User: The target is a gamma-glutamylcyclotransferase AIG2-like domain-containing protein from Bowmanella.

Target sequence: MSGHTLYFAYGSNMSQARLAARIPSASKLIAAELMGFVLAFNKPGMDGSAKGNLLRTGNPIDSVWGVVYQIDSAALPLLDRIEGDGYIRRTVAVYLDDIRLEVQTYLATQVQTDLKPFTWYKRHVLTGARENSLPAAHIRYISSVKAIKDPKLPRHNMEVGLYHDGTETPLVNSLAPARASVGF

Starting minibinder: GPRERILATLRRLRQVLLDFLERPLDQAYERSGGRLTPGQRARRRAEGLRRTARVIARLRRQAFAKLRAQQ

In silico complex, binder last:
Amino acid sequence: MSGHTLYFAYGSNMSQARLAARIPSASKLIAAELMGFVLAFNKPGMDGSAKGNLLRTGNPIDSVWGVVYQIDSAALPLLDRIEGDGYIRRTVAVYLDDIRLEVQTYLATQVQTDLKPFTWYKRHVLTGARENSLPAAHIRYISSVKAIKDPKLPRHNMEVGLYHDGTETPLVNSLAPARASVGF
Amino acid sequence: GPRERILATLRRLRQVLLDFLERPLDQAYERSGGRLTPGQRARRRAEGLRRTARVIARLRRQAFAKLRAQQ
């Protein structure tokens, strides 16, 4: 065992600022593609909003882009607790070009389709997608998702406060895999 | 500097890809009771090394192109 785990983030943890606040040992590696799934906002949160989830479609043209992090394996129980009982950790295969990687990710244990994400949650997802140069079509899809304002303003302000310092490290993240369109 | 950070990230990514490449080969060999011939193992490893080198080279070119465009 290498002492490190590969973790595939497809929601708010694609934002390095957000993940680093929660798992300091997380080290960003590369954007990758999970095939046969779509990104949905149908995982119920304890705060009454929707969070991200991977919905298996079985259709080979469907995919979800996300970010692979390397984390200390010792931090995995902490990540499990942060994700909570509404998610379960599972191994999936993601692709960097034609290289297949087995990584850990989180899938919702239950879904609820009548909730909306909060605007601060959507901002985390968009920030992560942009800083990692995910394909333009994936970013447009996320942007199109309707979101609602968190009625608890202090929580809203705390969440968006992560971005006031503004510095990101998108070096490898600026690279598009060979299968993705080059954005401009 | 930014060039050094790009190279450090690519070295780390390369090592992750190489570690992942070697684990399946070791597991397949052990499960087969040594059934993979040395030539078969060497060919699978060489294919994985070529894929890794290709990806790293592309990522390096793209990262440095983007860095130049920002200057």
């Amino acid at each position: 065992m290498s002492g490190h785990t590969l973790y595939f983030a497809y929601g708010s943890n694609m934002s390095q600022a957000r993940l680093a606040a929660r798992i300091p040992s997380a080290s960003k590696l590369i954007a990758a593609e999970l095939m046969g799934f779509v990104l949905a906002f149908n995982k119920p949160g304890m705060d009454g909003s929707a969070k991200g989830n991977l919905l298996r479609t079985g259709n080979p043209i469907d995919s979800v882009w996300g970010v692979v992090y390397q984390i200390d394996s010792a931090a995995l129980p902490l990540l499990d607790r942060i994700e909570g009982d509404g998610y379960i950790r599972r191994t999936v295969a993601v692709y960097l070009d034609d290289i297949r990687l087995e990584v850990q990710t989180y899938l919702a244990t239950q879904v609820q389709t009548d909730l909306k994400p909060f605007t601060w949650y959507k901002r985390h997802v968009l920030t992560g997608a942009r800083e990692n140069s995910l394909p333009a079509a994936h970013i447009r899809y996320i942007s199109s998702v309707k979101a609602i304002k968190d009625p608890k303003l202090p929580r809203h302000n705390m969440e968006v406060g992560l971005y006031h310092d503004g510095t990101e490290t998108p070096l490898v993240n600026s690279l598009a895999p060979a299968r993705a369109s080059v954005g401009f | 500097g930014p060039r050094e950070r790009i190279l450090a990230t690519l070295r780390r990514l390369r090592q992750v890809l190489l570690d992942f490449l070697e684990r399946p080969l070791d597991q397949a060999y052990e499960r087969s009771g040594g059934r993979l011939t040395p030539g078969q193992r060497a060919r699978r490893r060489a294919e994985g090394l070529r894929r890794t080198a290709r990806v790293i080279a592309r990522l390096r070119r793209q990262a440095f192109a983007k860095l130049r465009a920002q200057q």

All structures and binding outcomes here are computer predictions, not measurements.

What does the binder mutation L17→F do?

Expert: L17→F is computed to be strongly unfavorable. L17, on the binder's first helix, rests against target I99 and L101, whereas the phenylalanine variant has no reliable placement on the target. The ring may be too bulky for this spot. The starting design remains the parent.

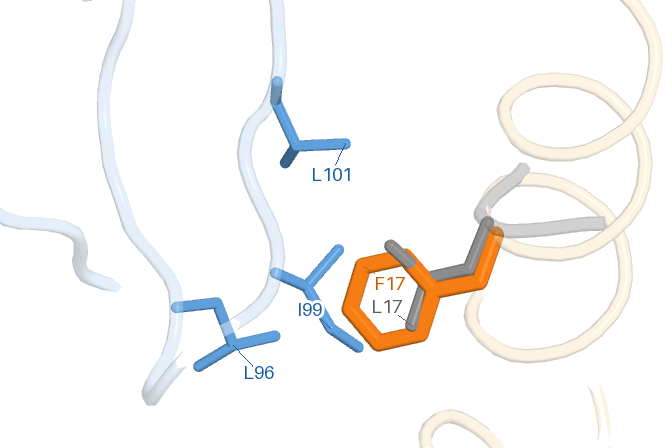
L17→F laid onto the parent's pose, with the old side chain gray, the new one orange and target L96, I99 and L101 blue. Throughout, dashed lines are the polar contacts of just the one model drawn; the description keeps to bonds found in a majority of the models.

User: What about V55→Y?

Expert: Predicted binding is much weaker with V55→Y. On the second helix, V55 nestles against target L96, D97 and I99. The variant docks differently, its tyrosine only grazing target L6 and L101, which suggests that the original site lacks room for it.

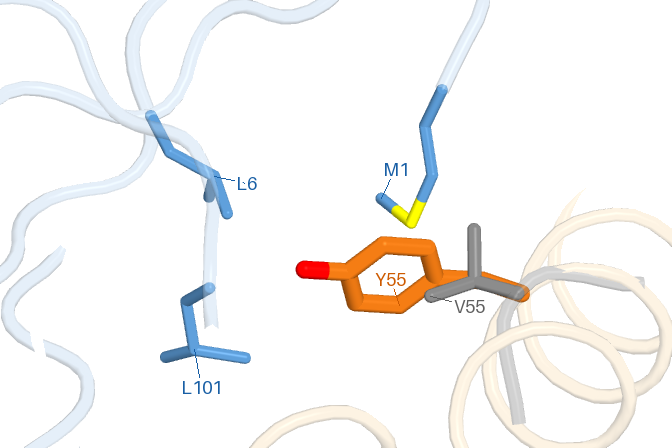
V55→Y with the parent laid onto the new pose, showing target M1, L6 and L101.

User: How does R51→I fare?

Expert: R51→I comes out behind in the prediction. R51, on the second helix, lies against target D98 and I99 and forms a salt bridge with D98. Uncharged isoleucine keeps only the I99 contact. Binder R54 also loses its salt bridge to target D98, and binder R12 its hydrogen bond to target S27.

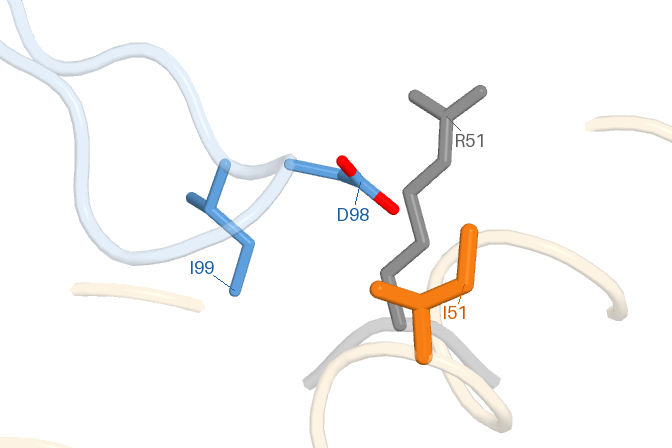
R51→I beside target D98 and I99.

User: And R58→A?

Expert: R58→A brings a large predicted loss. The second-helix arginine pairs with the negative charge of target D97, and with alanine no dependable bound arrangement emerges. That salt bridge may help anchor the helix.

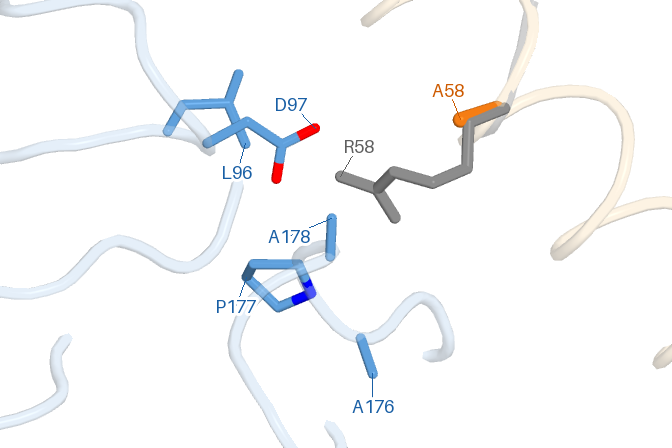
R58→A laid onto the parent's pose, near target L96, D97, A176, P177 and A178.

User: What happens with F20→N?

Expert: F20→N is predicted to strengthen binding. On the first helix, F20 leans on target L101 and E102. Asparagine keeps the L101 contact and adds a hydrogen bond to the backbone of target R100, so a small amide seems to suit this strand better than a ring. This variant becomes the parent.

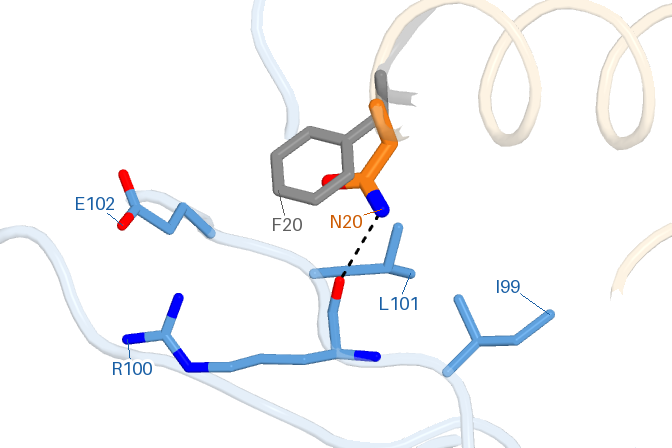
F20→N alongside target I99, R100, L101 and E102.

User: How does R54→H compare with that parent?

Expert: R54→H leaves predicted binding about the same. Although this second-helix arginine forms a salt bridge with target D98 in the starting design, it only brushes D98 in the current parent. Histidine makes no lasting contact, but there is apparently little to lose. R54 stays.

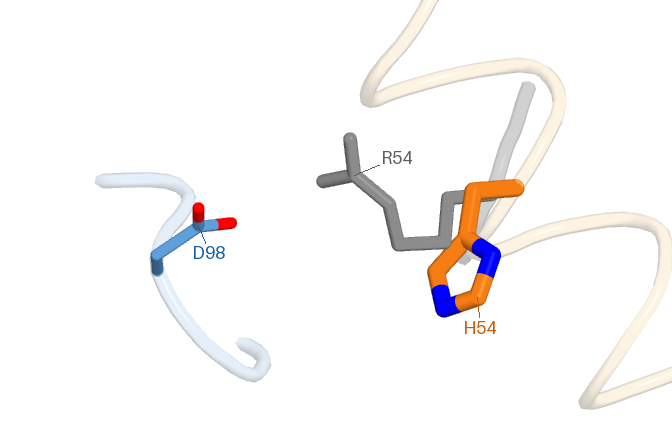
R54→H near target D98.

User: What does D19→N do?

Expert: D19→N is computed to be roughly neutral. D19, on the first helix, just grazes target M1. With asparagine that touch disappears and the binder shifts, yet the negative charge seems dispensable. The parent is unchanged.

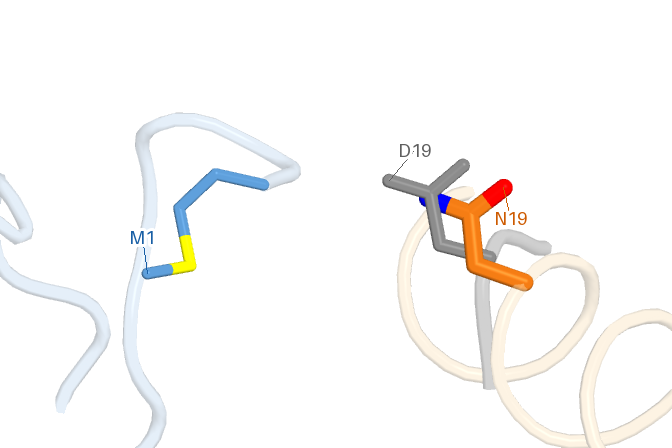
D19→N near target M1.

User: And I6→T?

Expert: I6→T comes out about level in the prediction. Both side chains meet target V172 from early in the first helix, where threonine's similar branched shape may be enough. The parent keeps I6.

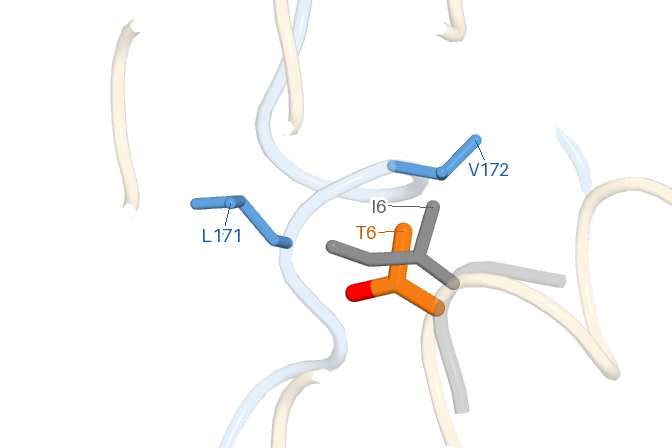
I6→T beside target L171 and V172.

User: What about R58→M?

Expert: R58→M is predicted to weaken binding greatly. In this parent, R58 forms its salt bridge with target D97 and also lies against target P177. The methionine variant cannot be placed with confidence. Since a long neutral side chain fares poorly, as alanine does, the charge probably matters.

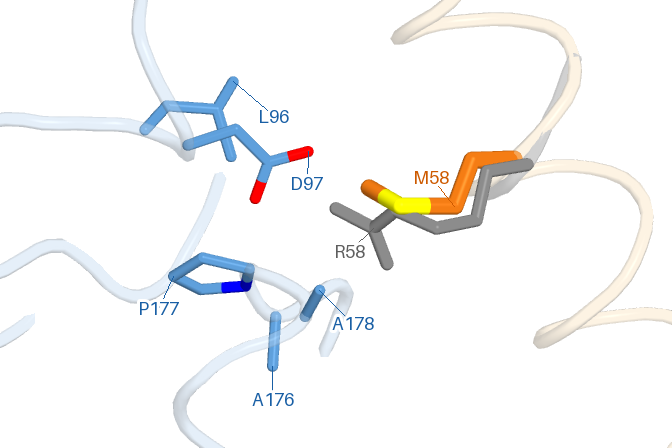
R58→M laid onto the parent's pose, with target L96, D97, A176, P177 and A178.

User: How does L13→Q fare?

Expert: Predicted binding is weaker with L13→Q. The first-helix leucine sits against hydrophobic I30 and L96 of the target. In a shifted pose, glutamine instead contacts target L29 and hydrogen-bonds to its backbone. That bond apparently does not repay the lost nonpolar packing.

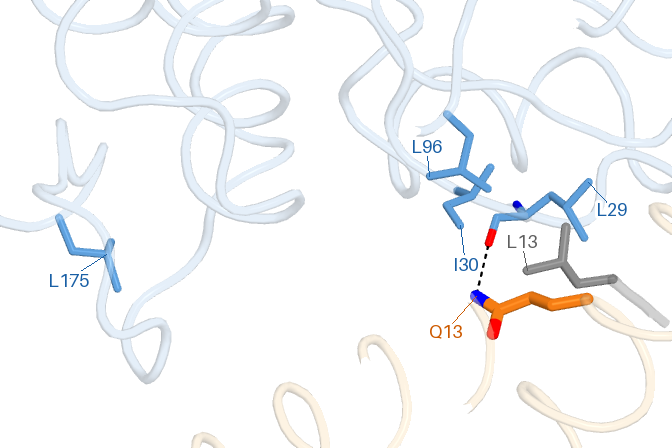
L13→Q among target L29, I30, L96 and L175.

User: What happens with I6→L/Q70→I in the binder?

Expert: I6→L/Q70→I makes no appreciable difference to predicted binding. Leucine keeps the contact with target V172 and adds N173 and L175, while isoleucine, at the end of the second helix, gives up a faint touch on target L171. Binder T9 now meets target L29, and binder Q62 hydrogen-bonds to the backbone of target A176. The added contacts do not explain the flat result, and neither mutation is kept.

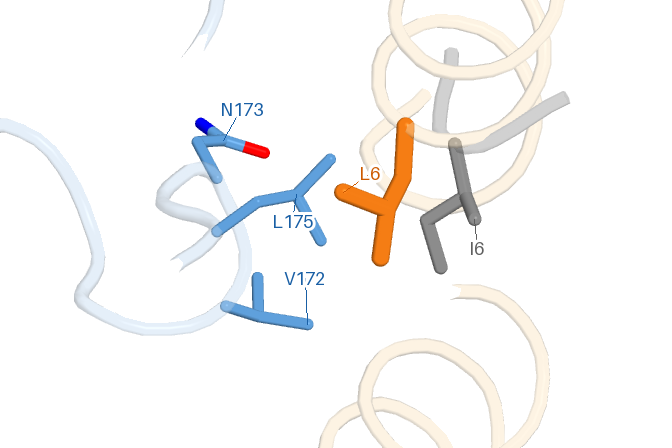
I6→L with target V172, N173 and L175.

User: And binder Q70→L alone?

Expert: The prediction is essentially unchanged by Q70→L. Glutamine only skims target L171 and leucine finds no stable partner, so this helix end seems to contribute little. The parent keeps its glutamine.

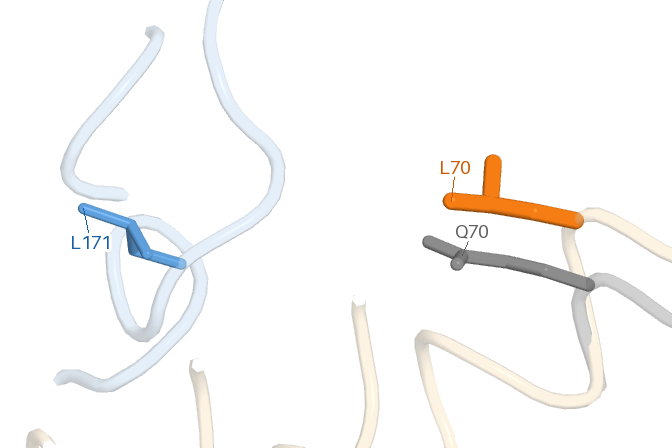
Binder Q70→L near target L171.

User: What does L59→A do?

Expert: L59→A gives a predicted gain. L59, on the second helix, presses against target I30, which alanine hardly reaches. The binder shifts, and its K66 gains a hydrogen bond to the backbone of target E131. Binder R12 settles against target S27 while losing its bond to the backbone of target K28. The smaller side chain may let the helices seat better. A59 joins N20 in the new parent.

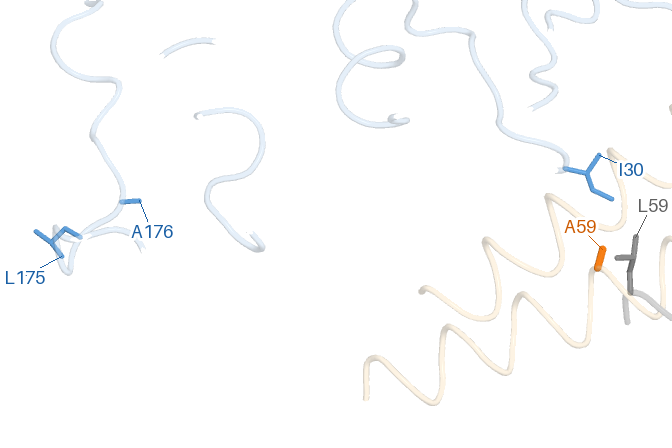
L59→A with target I30, L175 and A176.

User: How does L17→I compare?

Expert: L17→I is computed to be unfavorable. Both isomers contact target L96 and I99, while binder R12 trades packing against target S27 for a hydrogen bond to it. These contacts do not explain the loss, though isoleucine's branching near the backbone may suit the helix less well.

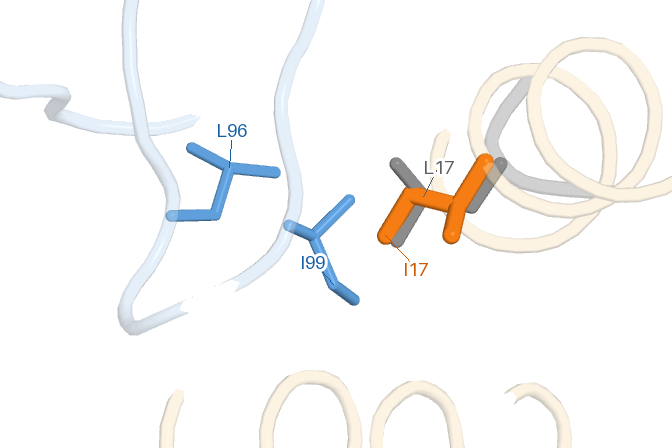
L17→I beside target L96 and I99.

User: What about R12→F?

Expert: R12→F comes out behind in the prediction. The first-helix arginine rests on target S27, whereas phenylalanine reaches target H4, L29 and Q70. Binder L13 gains contact with target L29, but binder V55 loses target I99. The ring may make its contacts at the expense of packing elsewhere.

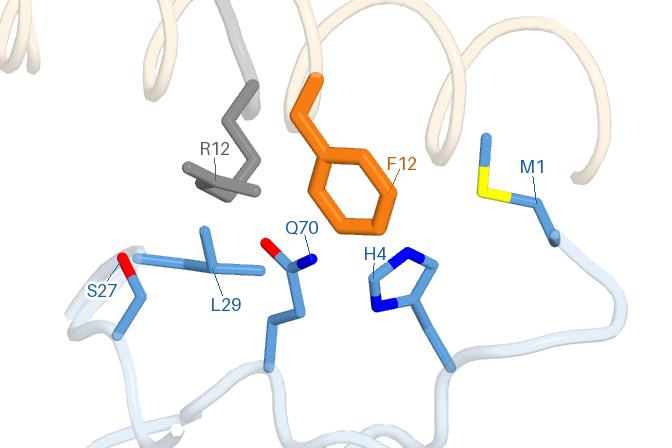
R12→F among target M1, H4, S27, L29 and Q70.

User: And L17→Y?

Expert: Predicted binding is far weaker with L17→Y. Leucine lies against target L96 and I99, while tyrosine meets I99 and L101. Taken with the phenylalanine and isoleucine variants, this suggests a site that prefers leucine's particular shape and tolerates aromatic bulk poorly. L17 stays.

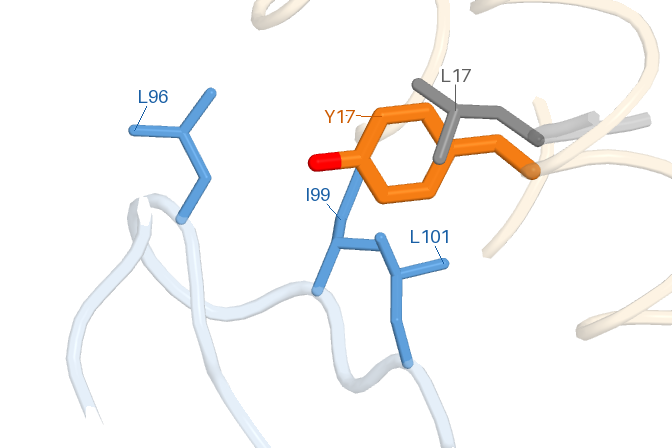
L17→Y with target L96, I99 and L101.

User: How does G39→A fare?

Expert: G39→A is about even with the parent in the prediction. Neither residue makes a persistent target contact from this part of the second helix, and the mutation is not carried forward.

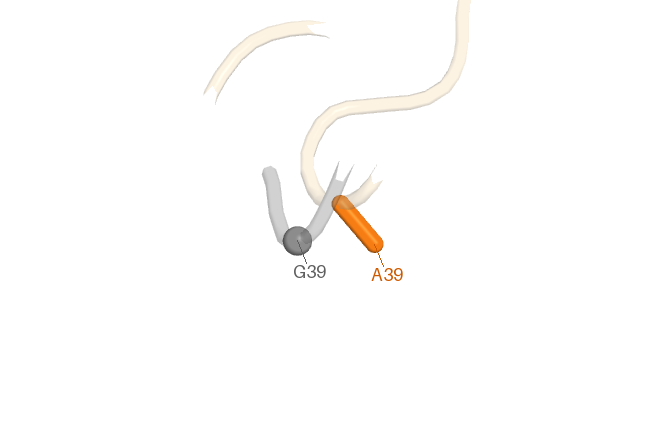
G39→A, with no target residue close enough to draw.

User: What happens with P24→Q/L36→V?

Expert: P24→Q/L36→V comes out ahead in the prediction. P24, on the first helix, has no regular target partner, but glutamine hydrogen-bonds to the backbone of target R100. Binder position 36, in a loop, makes no lasting target contact before or after. The new bond is a plausible cause, but no variant separates the two mutations. Both are kept.

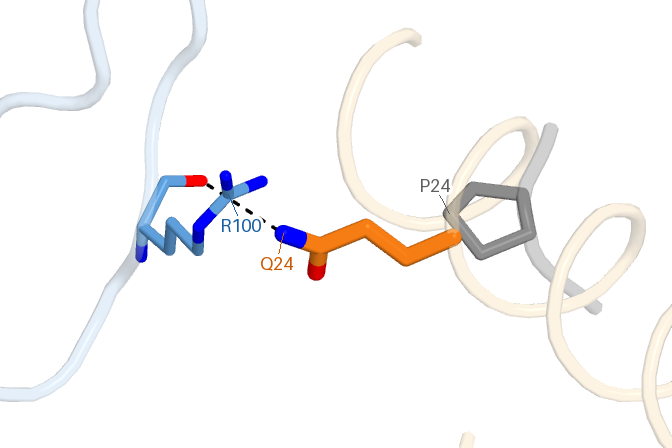
P24→Q beside target R100.

User: Which design ranks highest overall?

Expert: The variant carrying F20→N/P24→Q/L36→V/L59→A does. Its predicted binding is far stronger than the starting design's, and its interface is modelled with confidence.

Its sequence: GPRERILATLRRLRQVLLDNLERQLDQAYERSGGRVTPGQRARRRAEGLRRTARVIARARRQAFAKLRAQQ

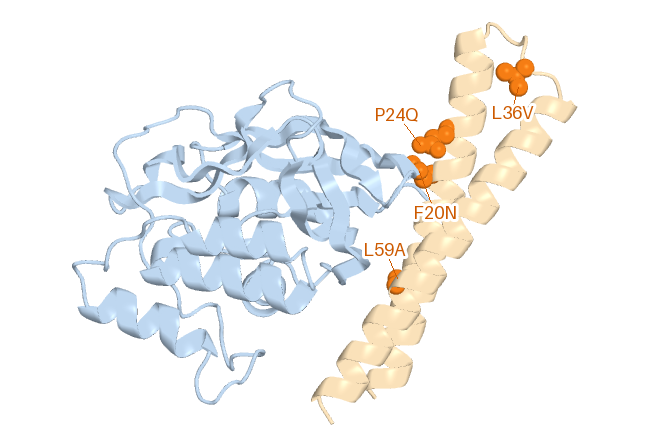
The whole final complex, with the target pale blue, the binder pale orange and the side chains that differ from the start as orange spheres.

User: What does this target want from a binder?

Expert: The predictions favor aliphatic side chains fitted to the target's hydrophobic strands: binder L13 against target I30, V16 against target L6 and L29, and L17 and V55 against target L96 and I99. At binder position 59, alanine is preferred to leucine.

Around that patch, they favor arginines at binder positions 51 and 58, paired with D98 and D97 in the target's acidic loop. In the best design, the amides of binder N20 and Q24 hydrogen-bond to the backbone of target R100, though Q24's own contribution is unresolved. Binder R12 bonds to target S27, and binder K66 to the backbone of target E131.

The mutations at binder positions 6, 19, 39, 54 and 70 make little predicted difference. The predictions disfavor aromatic rings at 12, 17 and 55, isoleucine at 17, polar glutamine at 13, and removing the positive charge at 51 or, especially, 58.